Side-chain choices for a minibinder against an IclR-type HTH protein

The surface this binder covers combines a helical stretch, the loops near it and parts of neighboring strands. It belongs to a bacterial HTH iclR-type domain-containing protein, where HTH stands for helix-turn-helix. Every structure and binding effect described here is a computed prediction, and nothing has been measured.

Target sequence: MVKQQTLETLTRCRALLQVWQRIDAEFPLQYMLCLIEIAADEGLSLSDLATRTQMPLSTVSRIVGALSDHRPKGKSYGLIRVDISATERRRKELSLSPKGRALVGELGEIAPTISG

Starting binder sequence: SREERRREKEFAERAFDWFSEAIGELQPDLAKLRRKAAGGSKKAARIAAETEETLRESFEARRKAREIIRRLS

In silico complex, binder last:
Amino acid sequence: MVKQQTLETLTRCRALLQVWQRIDAEFPLQYMLCLIEIAADEGLSLSDLATRTQMPLSTVSRIVGALSDHRPKGKSYGLIRVDISATERRRKELSLSPKGRALVGELGEIAPTISG
Amino acid sequence: SREERRREKEFAERAFDWFSEAIGELQPDLAKLRRKAAGGSKKAARIAAETEETLRESFEARRKAREIIRRLS
């Protein structure tokens, strides 16, 4: 039998999943993980993101393209922004778009954290 | 219209930059993966093949973006 506290947690989990489903019924888990890492530390490079998610760089490159507006085929989500400097050693800087920030805010309303 | 052409050109310029940066990051990664695959890693060989495919797609997308930029310049 599932305890009441666990049921309350599962209800919040369902609500979080439903937010992602409104974006795309089959929104990939790896895309969610990448977006969350970017939201937690805006300014990450692709290499940084690959390290944090433990994904191959090619996988992260495809995901970031899809999350922004740079997907070769299919629908791009427009949830992140990529800034590219003309400086030769400048890296891509990954951040939330206005649409992405709204999404992350909605997630935060459902599962608020306890700040120390 | 002139506004539509400007927006299309700007989108192509951002796409060109995106795929140029992706190529620049993936090529060194591919070289590393190929060395690990030559050392016997089947996992690295699989990821190298995926990286080659991603690179192929990135080059094609950059080429398409360049052509749009040239046409609208």
């Amino acid at each position: 039998m599932v305890k009441q506290q666990t049921l309350e947690t599962l209800t919040r989990c369902r609500a979080l999943l439903q937010v992602w489903q409104r974006i795309d019924a089959e929104f990939p888990l790896q895309y969610m993980l990448c977006l969350i890492e970017i939201a937690a530390d805006e300014g990450l490079s692709l290499s940084d993101l690959a390290t944090r998610t433990q994904m191959p760089l090619s996988t992260v490159s495809r995901i970031v393209g899809a999350l922004s507006d740079h997907r070769p085929k299919g629908k791009s989500y427009g949830l992140i922004r990529v800034d590219i400097s003309a400086t030769e050693r400048r890296r891509k800087e990954l951040s939330l778009s206005p649409k992405g920030r709204a999404l992350v805010g909605e997630l935060g309303e459902i599962a608020p954290t306890i700040s120390g | 219209s002139r506004e539509e052409r400007r927006r299309e050109k700007e989108f192509a310029e951002r796409a060109f930059d995106w795929f140029s940066e992706a190529i620049g990051e993936l090529q060194p990664d591919l070289a590393k993966l190929r060395r690990k695959a030559a050392g016997g890693s089947k996992k690295a060989a699989r990821i190298a093949a995926e990286t080659e495919e991603t690179l192929r797609e990135s080059f094609e997308a950059r080429r398409k973006a360049r052509e749009i930029i040239r046409r609208l310049s």

The binder has 73 residues. Its first helix lies across target residues including L46, L57, D69, H70 and K92, while its second meets the target's P56, S58 and R62. Each mutant is made from the working design, the best binder so far, and compared with it. All mutations are in the binder.

Problem: What does L26F, in the first helix, do to the starting design?

Solution: The mutant is predicted to bind far more weakly. The original leucine rests against target L57 and S58, whereas with phenylalanine the binder cannot be placed reliably. A rigid aromatic ring may be too bulky for this spot, and leucine stays.

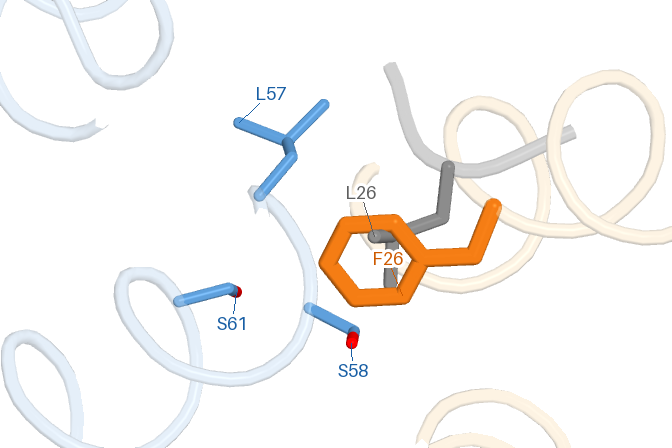
L26F beside target L57, S58 and S61, with the old side chain in gray, the new one in orange and target residues in blue. These views use one predicted model apiece and draw its polar contacts as dashes; the text goes by what most predictions agree on, which may be fewer bonds.

Problem: How does L26Y fare at the same position?

Solution: It is strongly disfavored by the calculation. Leucine's fit against target L57 and S58 again gives way to an uncertain binding arrangement. Tyrosine's hydroxyl could hydrogen bond to a serine, but it brings no rescue, which suggests the ring itself is the difficulty.

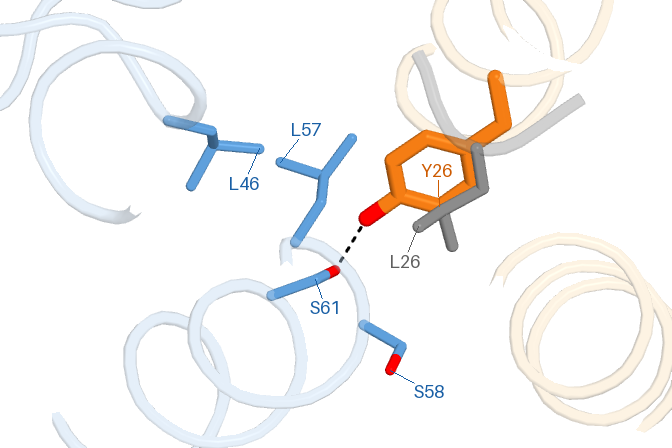
L26Y with target L46, L57, S58 and S61.

Problem: Does R2K, near the binder's N-terminus, make a difference?

Solution: Predicted binding is essentially unchanged. Neither arginine nor lysine keeps in contact with the target here, and the swap preserves the positive charge. The working design retains R2.

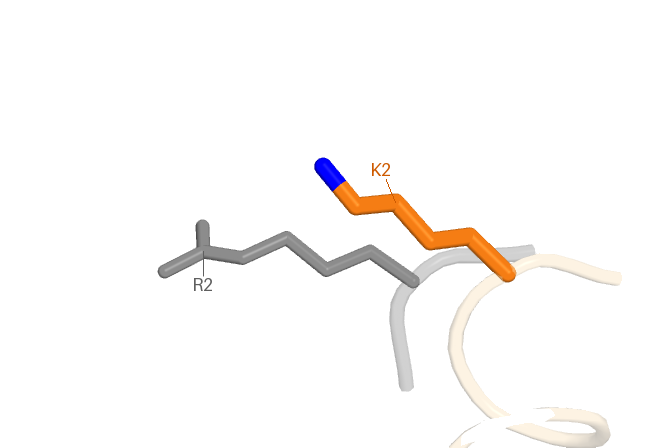
R2K, with no target residue near enough to show.

Problem: What follows from F11K in the first helix?

Solution: The mutant is predicted to bind more tightly and becomes the working design. Phenylalanine lies against target D69, while lysine makes no lasting contact. Binder W18 also loses a backbone hydrogen bond with target K92, and binder T54 stops packing against target R62. These contacts do not explain the gain, though a positive side chain may suit the neighborhood of an aspartate better than a greasy ring does.

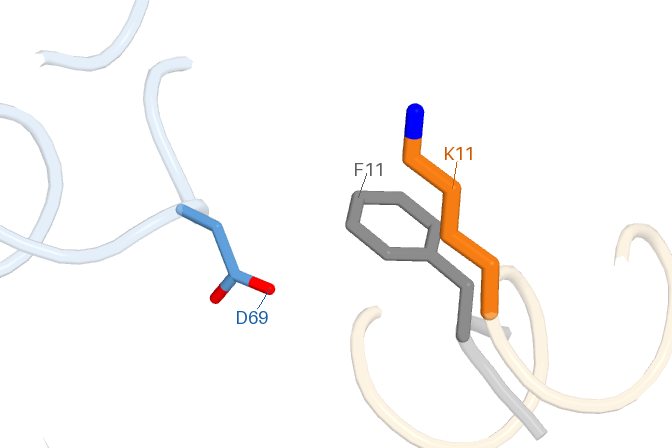
F11K near target D69.

Problem: What happens with E57W, in the second helix?

Solution: The modelled interface deteriorates sharply. Glutamate forms a salt bridge with target R62, and the tryptophan mutant has no dependable docked position. Either lost charge or added bulk could be responsible, and this mutant alone cannot separate them.

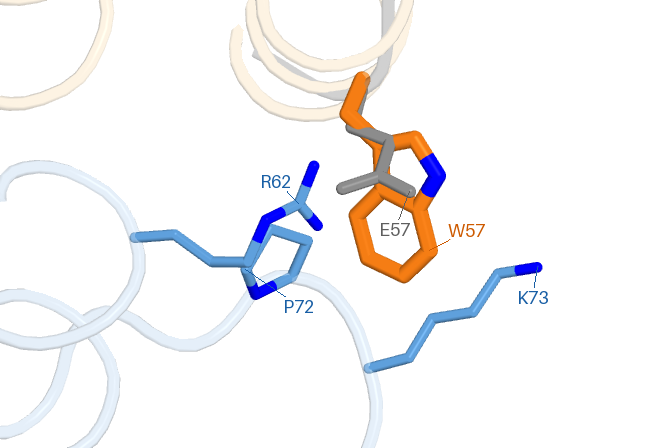
E57W laid onto the working design's pose, with target R62, P72 and K73.

Problem: How does the first helix respond to P28A?

Solution: The mutation is disfavored by the calculation. Neither residue holds a contact with the target, but others shift: binder W18 gains packing against target L46 and binder T54 against target R62, while binder T51 loses a hydrogen bond to target S58. Alanine usually suits a helix better, yet this proline may set a useful local shape, and it stays.

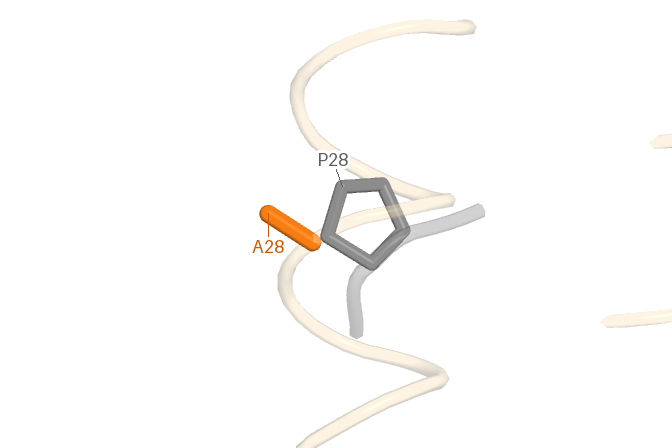
P28A, with no target residue within drawing range.

Problem: What is the effect of A15D, also in the first helix?

Solution: The modelled interface improves, and D15 is carried forward. Alanine only grazes target H70, but aspartate hydrogen bonds to it. One turn away, binder K11 now settles against target D69 and hydrogen bonds to its backbone. The aspartate and lysine plausibly work together to hold this target loop.

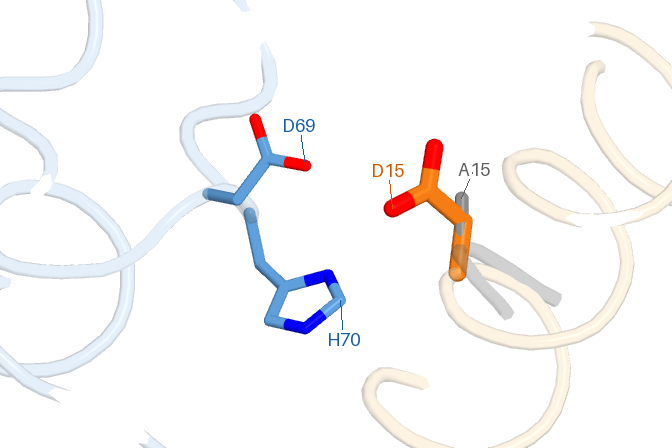
A15D with target D69 and H70.

Problem: What does F19V do, a turn farther along?

Solution: This mutant is predicted to bind much more weakly. Phenylalanine lies against target H70 and P72, whose rings make good partners for an aromatic face. Valine, apparently too short, keeps no stable contact. Binder W18 regains its backbone hydrogen bond with target K92, but that does not make up the loss.

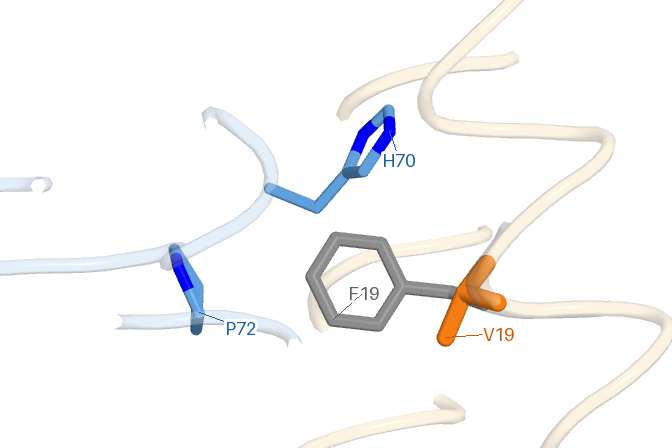
F19V beside target H70 and P72.

Problem: How does L26T compare with the working design?

Solution: It is predicted to bind more weakly. Threonine still touches target S58 but lets go of L57, and packing also disappears between binder D29 and target L57 and between binder I47 and target P56. Binder E21 trades packing for a salt bridge with target K92, and binder E25 reaches target L57 and hydrogen bonds to S61. Those gains fall short, suggesting that leucine's size and hydrophobicity both matter.

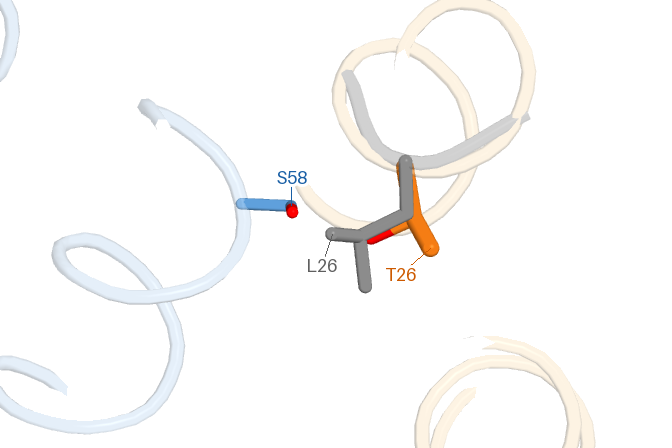
L26T with target S58, the old binder laid onto the new pose.

Problem: What comes of E57V in the second helix?

Solution: The calculation has no real preference, so glutamate remains. Valine gives up the salt bridge with target R62 and leans on target P72 instead. The charge pair therefore seems replaceable, which points to bulk as the likelier trouble with tryptophan here.

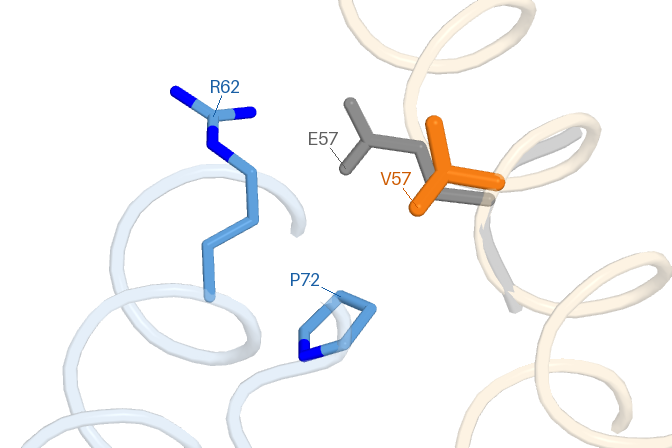
E57V with target R62 and P72.

Problem: And what about E57D?

Solution: Predicted binding stays about level. The shorter acid preserves the salt bridge with target R62 and also touches target P72, as binder A61 now does. Extra contacts need not add up to an advantage, and the mutation is not adopted.

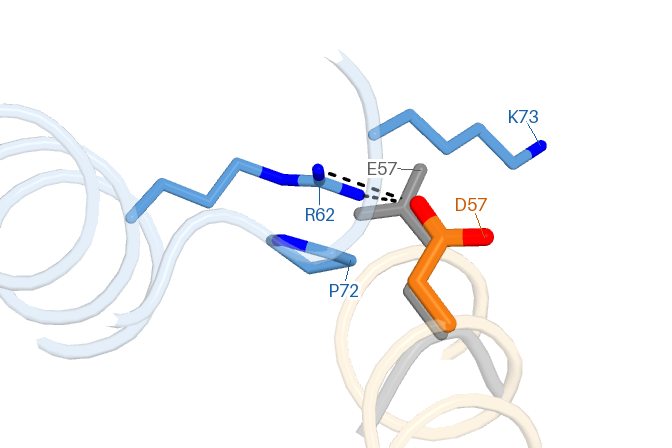
E57D near target R62, P72 and K73.

Problem: What does W18N, in the middle of the first helix, change?

Solution: The modelled interface deteriorates severely. Tryptophan spreads across target L46, V64, G65, H70, V82 and K92, and with asparagine no trustworthy complex emerges. A small polar amide probably cannot replace a broad ring over this largely hydrophobic patch.

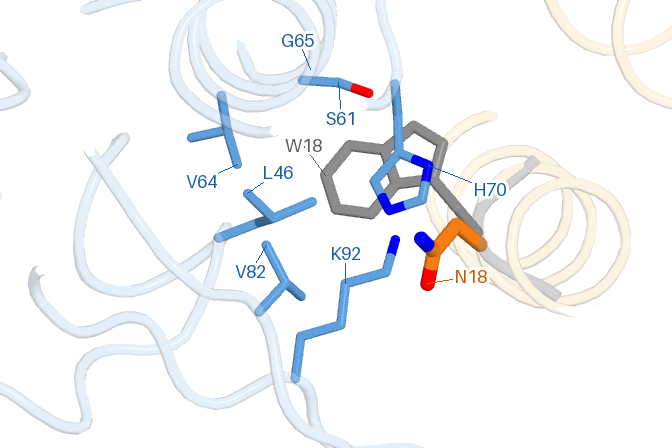
W18N laid onto the working design's pose, with target residues including L46, V64, H70 and V82.

Problem: How does A22W, on the same helix face, turn out?

Solution: It is heavily disfavored by the calculation. Alanine just brushes target S61 and K92, whereas tryptophan presses against target L46, L57 and S61. Binder E21 gains a salt bridge with target K92, but binder F19 loses its hold on target H70. The large ring may wedge the helix out of its preferred seat, and alanine stays.

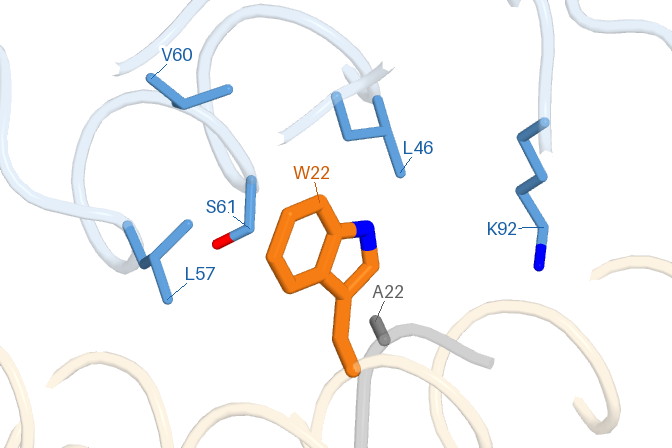
A22W among target L46, L57, V60, S61 and K92.

Problem: What happens when K11F restores the starting residue?

Solution: The mutant is predicted to bind far more weakly. Lysine by now rests on target D69 and hydrogen bonds to its backbone, a bond that phenylalanine's side chain cannot make, and the mutant's placement is uncertain. The starting design does dock with phenylalanine, so the arrival of binder D15 may have made the lysine more important.

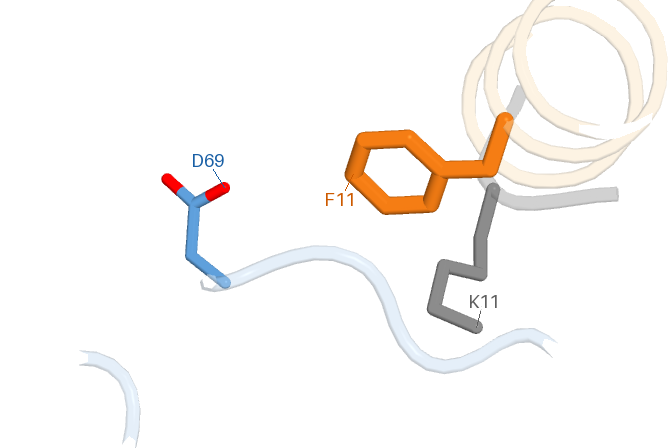
K11F next to target D69.

Problem: What is the result of T54W in the second helix?

Solution: The modelled interface is about as good as before. Threonine touches target S58 and hydrogen bonds to R62. Tryptophan instead hydrogen bonds to target S61 and lies along S61, R62 and P72. There seems to be room for a large ring here, but the trade is even and T54 is kept.

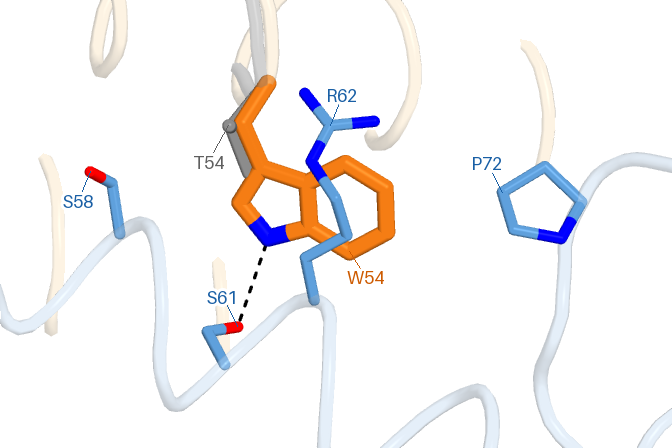
T54W with target S58, S61, R62 and P72.

Problem: How does E21H, in the first helix, affect the design?

Solution: It is favored by the calculation and joins the working design. Glutamate contacts target R90 and K92, forming a salt bridge with R90. Histidine stays against K92 and hydrogen bonds to the R90 backbone, perhaps a steadier anchor than a flexible arginine side chain. Elsewhere, binder A61 meets target P72, while binder W18 loses contact with target G65 and binder T51 loses its hydrogen bond to target S58.

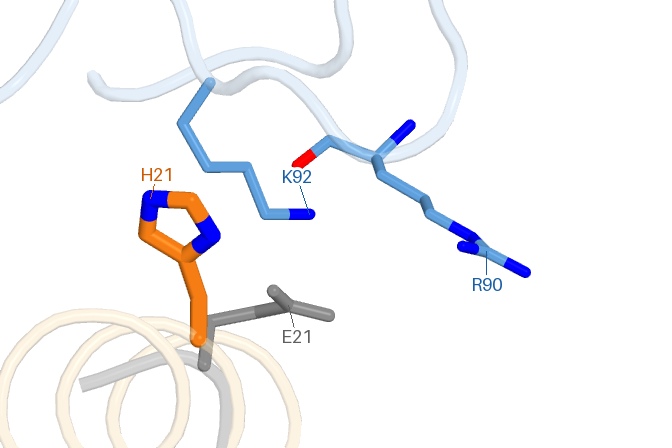
E21H beside target R90 and K92.

Problem: What does E25L do, one turn along?

Solution: Predicted binding hardly moves, and E25 stays. Both side chains lie against target L46. Glutamate's methylene groups may already supply what this contact needs, leaving little for leucine to add.

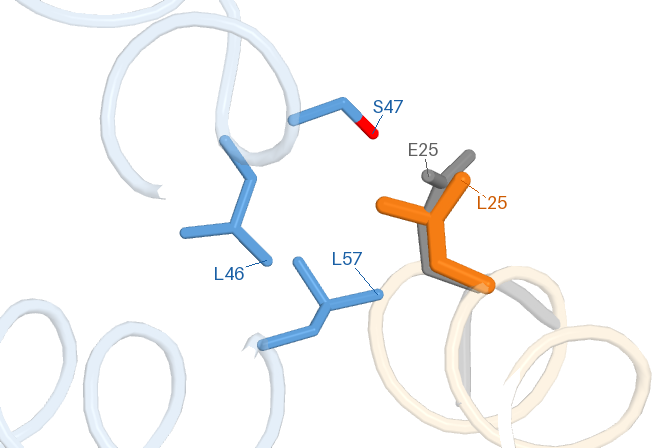
E25L with target L46, S47 and L57.

Problem: What is the effect of W18S in the first helix?

Solution: The mutant is predicted to bind much more weakly. Tryptophan covers target L46, V64, H70 and V82, and with serine the calculation finds no convincing way to seat the binder. As with asparagine, a small polar residue probably leaves the patch uncovered, and tryptophan is retained.

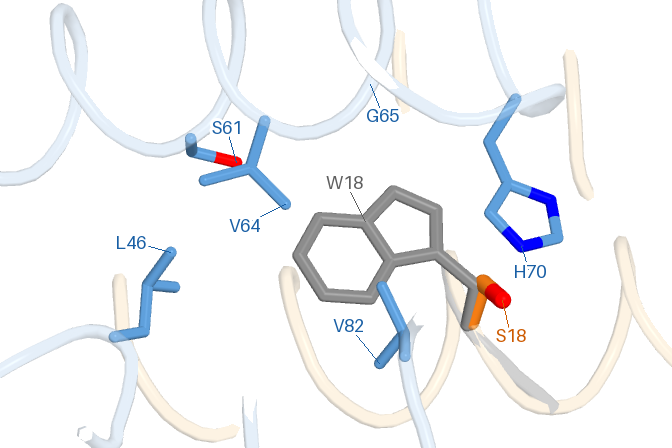
W18S laid onto the working design's pose, with target residues including L46, V64, H70 and V82.

The best design of the series carries F11K/A15D/E21H. It is predicted to bind far more tightly than the start, and its interface is modelled with confidence.

Final binder sequence: SREERRREKEKAERDFDWFSHAIGELQPDLAKLRRKAAGGSKKAARIAAETEETLRESFEARRKAREIIRRLS

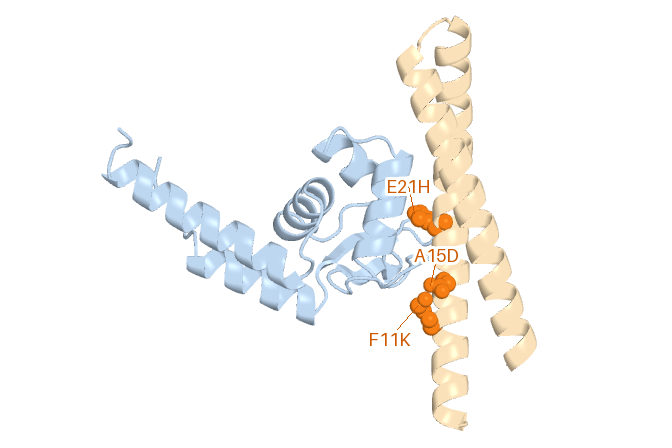
The whole final complex, with the target in pale blue, the binder in pale orange and the side chains of F11K/A15D/E21H as orange spheres.

Against this target, the predictions favor a closely fitted hydrophobic core on the binder's first helix. That means tryptophan at 18 over target L46, V64, H70 and V82, phenylalanine at 19 against target H70 and P72, and leucine at 26 on target L57 and S58. Around that core they favor polar side chains that hydrogen bond to the target's loops: lysine at 11 for the D69 backbone, aspartate at 15 for H70, and histidine at 21 for the R90 backbone.

The calculation is more tolerant elsewhere in the binder, accepting glutamate or leucine at 25, threonine or tryptophan at 54, and glutamate, aspartate or valine at 57. The changes to avoid, as predicted, are shrinking 18 or 19, putting an aromatic ring or threonine at 26, placing tryptophan at 22 or 57, returning phenylalanine to 11, and exchanging the proline at 28 for alanine.